# Interface edits in a nanobody against a CHY-type domain-containing protein

The target was a CHY-type domain-containing protein from the Terrabacteria group.

Target sequence: MPKVYGATVDQETRCTHYNTPFDVIAIKFKCCHKYYPCFKCHNESEKHRPKRWHSDEFDERAILCGVCGYEMPIETYMMTESCPECEAHFNNRCKFHYHHYFEI

Starting nanobody, numbered sequentially rather than by an antibody scheme: QLQLVESGGGLVQPGGSLRLSCEASGFISDDDVSGWYRQAPGKQRELVAFIIGRDTTYYADSVKGRFTISRDNAKNTVYLQMNSLRPEDTAIYYCATKKLYEDEEPPGKVYWGKGTPVTVSS

Predicted starting complex, target first:
């Protein structure tokens, strides 16, 4: 499993900001290529301006399942309810925050 | 419960065109992700294209420049315009929509149509 930065609270990438049972993903940020559980974790830890993934970059393996360590393309993440490898269910209400990670 | 019904599939010669339609039984918002997948016999299902928001699109490399996804929110319909068709495009094409908000659990459920077959052969 790659290293996950930020204010994590368990081994499944939950953080102090988002820690429901379904908050089990981490996102690789385009600007630094580090995994964080959420944009708040990134912005509290990094001083650089965040950069978002453009839609022509959605083949990048930038989404981490915190349950099993599977790294998936953004395009796979956009159309799944759960991890393709371990079937852990994701918190799909994070869609309200997609604009922090992706140019939509 | 959202139902998706695909249409527009059929038999076409190489180099031909088809337009697939996916009509939803309920409202589809700009926040939803709608897309097309395909599955050839004996192969894994693969993404063809999806659309998010008004006009943010993604295409698999194998279809870039030949296929165009679009939506008509007034009709709750998503389209796939398929041009310059090749025999390797032969598959069952499935429409899918990831709803942000549902009465059902879990939130953000993905709905699938039953598929429309497309055959490209001479």
């Amino acid at each position: 499993m790659p290293k996950v930065y930020g204010a994590t609270v368990d081994q499944e990438t939950r953080c102090t900001h988002y820690n429901t049972p379904f908050d089990v993903i981490a996102i690789k940020f385009k600007c630094c290529h580090k995994y964080y559980p959420c944009f708040k974790c990134h912005n509290e830890s990094e001083k650089h301006r965040p950069k978002r993934w453009h839609s022509d970059e959605f083949d990048e393996r930038a989404i981490l399942c915190g349950v099993c360590g599977y790294e998936m393309p953004i395009e796979t993440y956009m159309m799944t309810e759960s991890c393709p490898e371990c079937e852990a269910h994701f918190n799909n209400r994070c869609k309200f925050h997609y604009h922090h990670y992706f140019e939509i | 419960q959202l139902q998706l019904v695909e249409s527009g599939g059929g038999l076409v010669q190489p180099g031909g065109s088809l337009r697939l339609s996916c009509e939803a039984s309920g409202f589809i918002s700009d926040d939803d992700v709608s897309g097309w997948y395909r599955q050839a016999p004996g192969k894994q299902r693969e993404l063809v294209a999806f659309i998010i928001g008004r006009d943010t699109t993604y295409y698999a490399d194998s279809v870039k420049g030949r296929f165009t996804i679009s939506r008509d929110n007034a009709k709750n319909t998503v389209y796939l315009q398929m041009n310059s068709l090749r025999p390797e495009d032969t598959a069952i094409y499935y429409c899918a929509t990831k709803k942000l908000y549902e009465d059902e659990e879990p939130p953000g459920k993905v709905y699938w149509g039953k598929g429309t077959p497309v055959t490209v052969s001479s």

All structures and outcomes here were computed rather than measured, and remain plausible but untested predictions.

## Around target Met79

The first trial made the edit p.Ala96Met at the base of the binder's CDR3, where alanine had only grazed target Met79. The modelled interface deteriorated sharply, and no reliable binding pose emerged. The longer side chain probably lacked room. The starting design remained the reference, the best design so far.

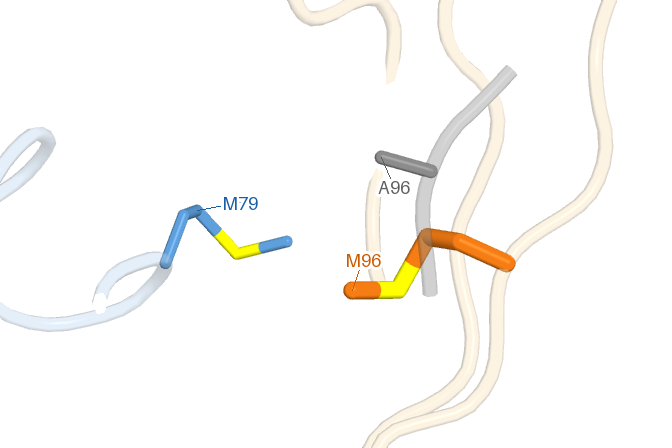
The p.Ala96Met edit, with the old side chain in gray, the new one in orange and target Met79 in blue. Only one of the repeated predictions is pictured each time, with dashes for its possible hydrogen bonds; the text counts only contacts that most of the models share.

In CDR1, p.Val33Trp replaced a valine that rested against target Met79. A large deterioration followed, and the nanobody could not be placed with confidence. An indole ring was likely too bulky for this site.

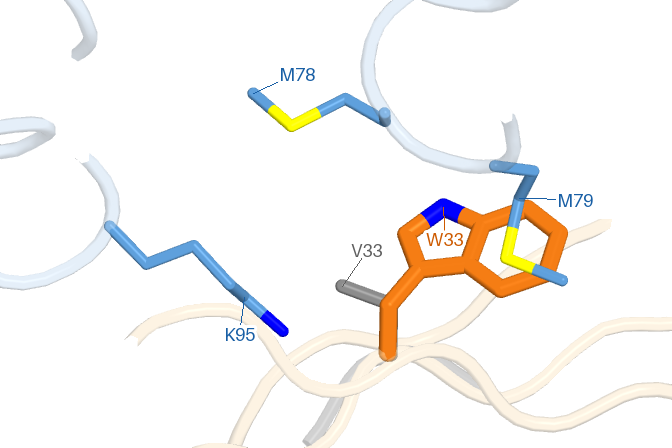
The p.Val33Trp variant overlaid on the reference pose, beside target Met78, Met79 and Lys95.

## Along CDR3

The edit p.Pro107Gln removed a proline that lay against target Arg93. The modelled interface deteriorated severely, leaving no dependable pose. Proline restricts the backbone, so glutamine may have loosened a loop shape needed for docking.

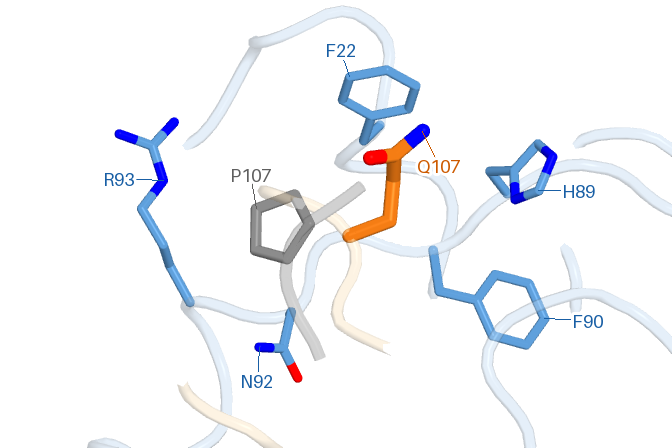
The p.Pro107Gln edit near target Phe22, His89 and Arg93.

Next, p.Val110Asn altered a residue that contacted target Thr80 and Glu81 and hydrogen-bonded to the latter through its backbone. The deterioration was again large, and the binder's placement became uncertain. Polar asparagine was probably a poor substitute for valine, which offers nonpolar packing and favors an extended backbone.

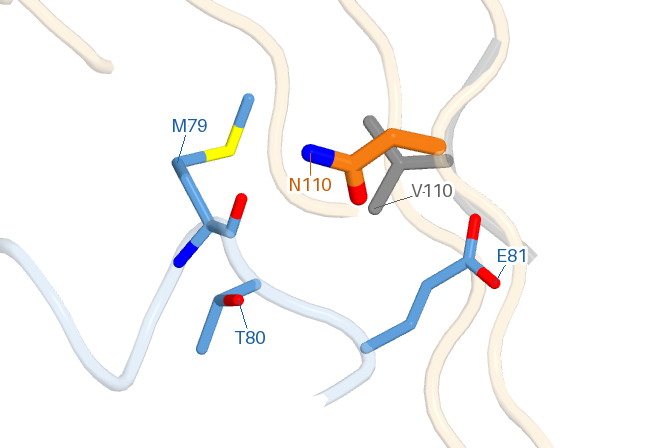
The p.Val110Asn variant overlaid on the reference pose, beside target Met79, Thr80 and Glu81.

With p.Leu100His, an imidazole replaced the leucine lying against target Lys95 and Phe96. The modelled interface deteriorated markedly. No convincing pose remained, suggesting that the lysine's hydrocarbon stem and the neighboring ring needed a nonpolar partner.

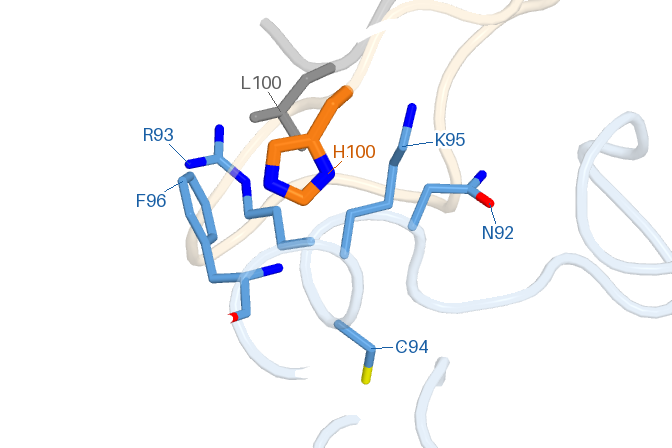
The p.Leu100His variant overlaid on the reference pose, with target Asn92 through Phe96.

The edit p.Gly108Ala added a methyl group where glycine had only brushed target Glu81 and Asn92. The modelled interface improved, and this variant became the reference. Binder Ala108 packed against both residues, and its backbone hydrogen-bonded to target His89 and the main chain of target Phe90. Binder Lys98 exchanged its contacts with target Asn92 for a hydrogen bond to target Tyr98, while binder Pro107 shifted from target Arg93 to His89. Alanine likely filled a small gap and steadied the loop for backbone pairing.

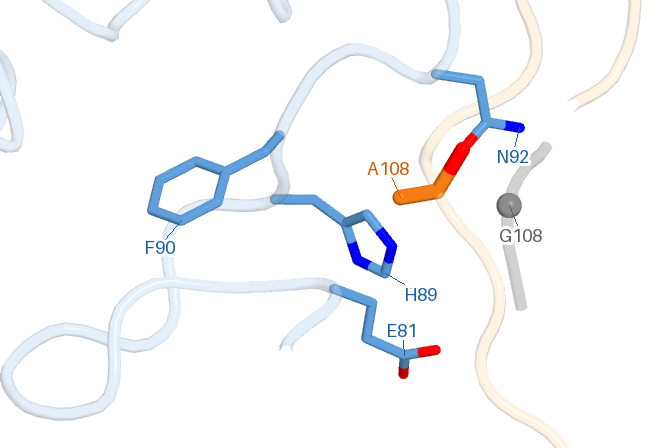
The p.Gly108Ala edit among target Glu81, His89, Phe90 and Asn92.

Nearby, p.Glu105Gly removed a glutamate in marginal contact with target Thr20 and Phe22. The edit improved the modelled interface and was carried forward. Glycine only skimmed target Asn92, so the contacts did not explain the gain. Its backbone freedom may have eased a turn in the loop.

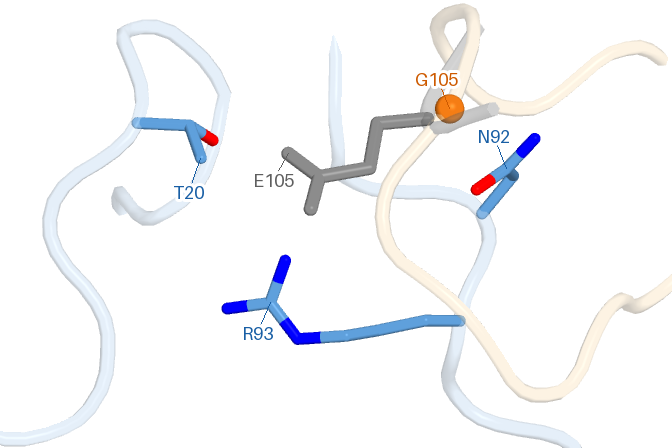
The p.Glu105Gly edit near target Thr20, Asn92 and Arg93.

## The CDR2 aromatics and the middle of CDR3

One trial paired p.Phe50Val with p.Glu102Trp. Binder Phe50 had contacted target Phe58, Glu75, Met78 and Met79, while binder Glu102 had touched target Phe96. The modelled interface deteriorated, and the reference stood. Binder Val50 kept no consistent contact, although Trp102 lay against target Lys95 and Phe96. Some packing appeared elsewhere, but binder Pro106 lost its backbone hydrogen bond to target Asn92. Removing the ring from a largely hydrophobic patch was a plausible cause, though neither edit was tested alone.

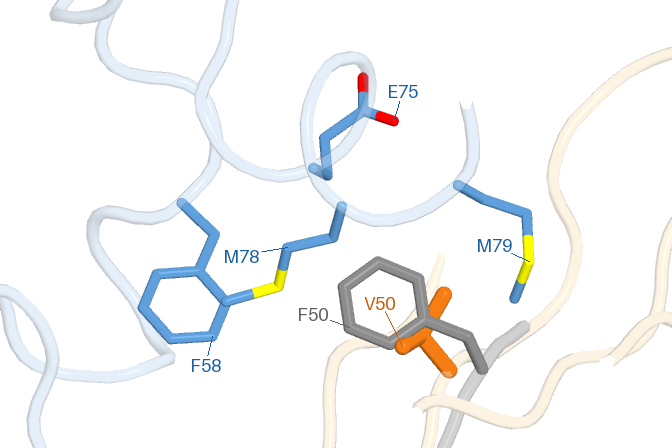
The p.Phe50Val edit facing target Phe58, Glu75, Met78 and Met79.

Another pair, p.Tyr58Phe and p.Gly105Ala, changed a tyrosine resting on target Phe58 and Glu75 and the glycine beside target Asn92. Together they caused the modelled interface to deteriorate, and neither was kept. Phenylalanine preserved the ring contacts and alanine grazed target Arg93, but binder Tyr101 and Pro106 lost their backbone hydrogen bonds to target Asn92. These losses hinted that alanine had distorted CDR3, although this trial could not separate the edits.

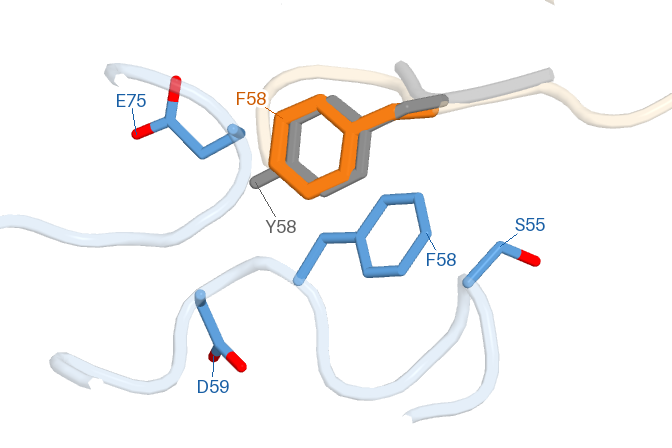
The p.Tyr58Phe edit beside target Ser55, Phe58, Asp59 and Glu75.

The edit p.Pro106Thr replaced a proline whose backbone hydrogen-bonded to target Asn92. An improvement in the modelled interface made this the new reference. Threonine paired with the main chain of target Asn92 and also bonded to that residue through its hydroxyl. This double attachment apparently outweighed the loss of the backbone bond from binder Tyr101 to target Asn92 and of the contact between binder Glu102 and target Phe96.

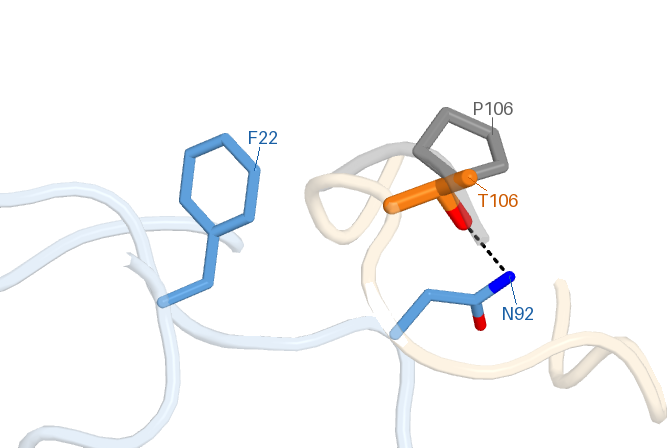
The p.Pro106Thr edit with target Phe22 and Asn92.

In the following trial, p.Glu104Trp replaced a glutamate hydrogen-bonded to target His97. The modelled interface held level, so the reference was retained. Tryptophan contacted target Tyr18, Thr20, Asn91 and His97 and hydrogen-bonded to target Asp23. Its broader footprint may only have offset the lost bond and the cost of covering polar groups.

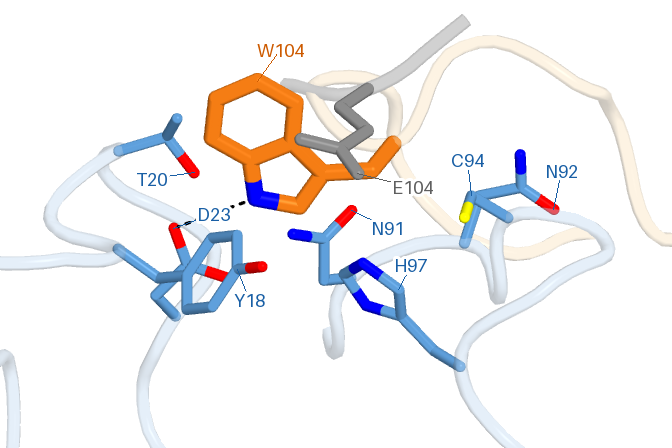
The p.Glu104Trp edit among target Tyr18, Thr20, Asp23, Asn91 and His97.

## Around target Glu75 and Met78

The edit p.Val33Leu lengthened a side chain that by then touched both target Met78 and Met79. The modelled interface neither improved nor deteriorated appreciably, and valine stayed. Leucine kept both contacts, while a hydrogen bond from binder Lys98 moved from the backbone of target Tyr77 to that of Met78. The site seemed to tolerate a modestly larger aliphatic group, though not tryptophan.

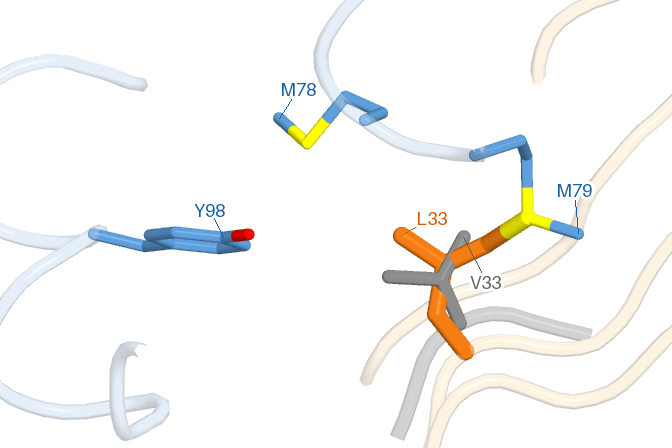
The p.Val33Leu edit beside target Met78, Met79 and Tyr98.

Tested alone, p.Tyr58Phe removed the hydroxyl from the ring lying against target Phe58 and Glu75. The outcome was essentially unchanged, and the edit was not adopted. The ring contacts persisted, although binder Ala108 lost its backbone bond to target His89. The hydroxyl thus appeared dispensable, which pointed to p.Gly105Ala as the earlier liability, with the caveat that the reference had since changed.

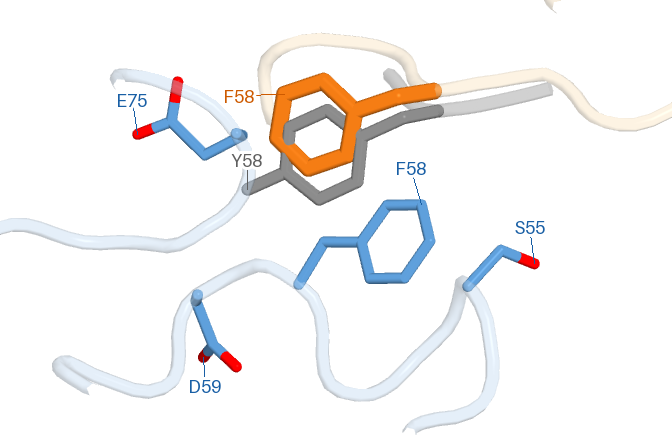
The single p.Tyr58Phe edit with target Ser55, Phe58, Asp59 and Glu75.

## The N-terminal side of CDR3

The edits p.Tyr101Thr and p.Glu102Asp were made together. The tyrosine had packed against target Asn92, and the glutamate had lightly touched target Cys94, Lys95 and Phe96. The modelled interface improved, and both edits entered the reference. Binder Thr101 hydrogen-bonded to target Asn92 and paired backbones with target Cys94, which binder Asp102 scarcely reached. A small polar residue may have let the two main chains approach, but neither edit could be credited alone.

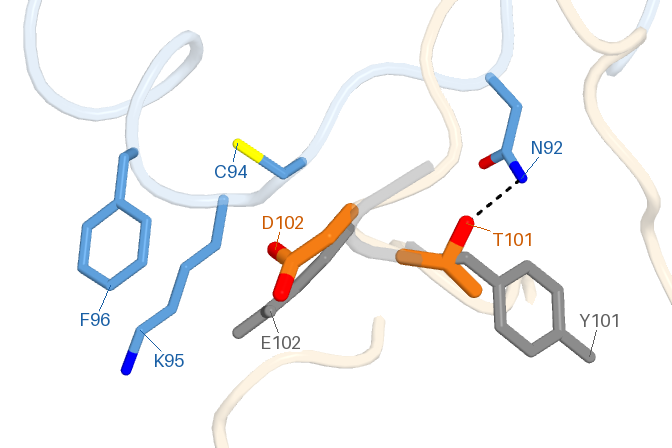
The p.Tyr101Thr and p.Glu102Asp edits near target Asn92, Cys94, Lys95 and Phe96.

A further trial combined p.Leu100Ile and p.Pro107Leu. Binder Leu100 had contacted target Cys94, Lys95 and Tyr98, and binder Pro107 had rested against target Phe22 and His89. The modelled interface deteriorated greatly, and both edits were discarded. The isoleucine touched target Asn92 and Lys95, while the new leucine retained only target Phe22. Contacts shifted across all three CDRs, and binder Asp31 lost its salt bridge to target Lys95. Altered branching, loss of proline's rigidity, or both may have changed how the binder sat.

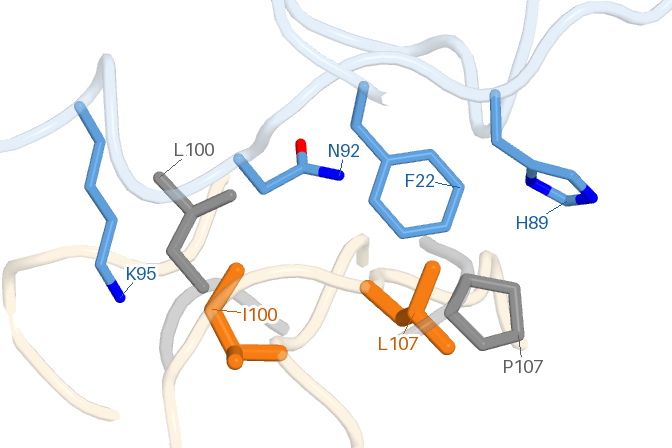
The p.Leu100Ile and p.Pro107Leu edits near target Phe22, His89, Asn92 and Lys95, with the reference binder overlaid on the new pose.

The edit p.Lys98Glu reversed the charge of a residue that packed against target Met79 and Thr80 and hydrogen-bonded to target Tyr98 and the backbone of target Tyr77 and Thr80. A severe deterioration of the modelled interface left no trustworthy pose, and lysine was retained. A carboxylate cannot donate hydrogen bonds to backbone carbonyls, so the edit probably dismantled this anchor.

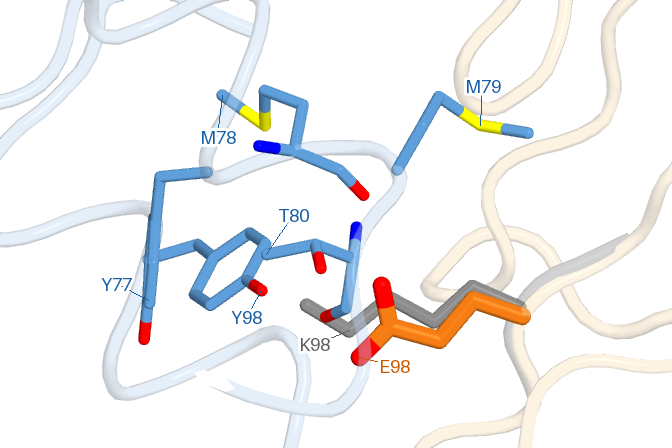
The p.Lys98Glu variant overlaid on the reference pose, with target Tyr77 through Thr80 and Tyr98.

## The interface as a whole

The best design carried p.Tyr101Thr, p.Glu102Asp, p.Glu105Gly, p.Pro106Thr and p.Gly108Ala. Its modelled interface was greatly improved over the start and was predicted with confidence.

Final sequence: QLQLVESGGGLVQPGGSLRLSCEASGFISDDDVSGWYRQAPGKQRELVAFIIGRDTTYYADSVKGRFTISRDNAKNTVYLQMNSLRPEDTAIYYCATKKLTDDEGTPAKVYWGKGTPVTVSS

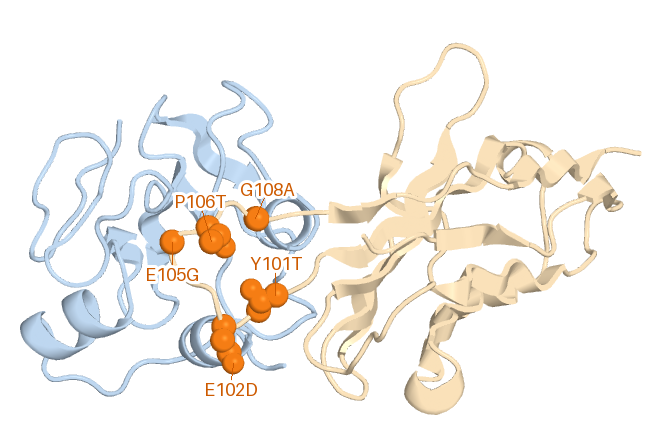
The final complex, with the target in pale blue, the binder in pale orange and side chains that differ from the start as orange spheres.

Around target Met78 and Met79, the predictions favored a fitted nonpolar surface: valine or leucine at binder position 33, a small residue at 96 and probably an aromatic ring at 50. Either tyrosine or phenylalanine served at binder position 58. They also favored binder Lys98 as a donor to the target backbone, Leu100 against target Lys95, and Val110 against target Thr80 and Glu81.

Along target His89 to Cys94, the predictions favored a CDR3 shaped for backbone hydrogen bonding, with Gly105, Thr106, Pro107 and Ala108, plus Thr101, which was tested only alongside Asp102. They disfavored tryptophan at binder position 33, methionine at 96, charge reversal at 98 and the polar replacements tried at 100, 107 and 110. Extra contact from a large ring at binder position 104 brought no predicted advantage.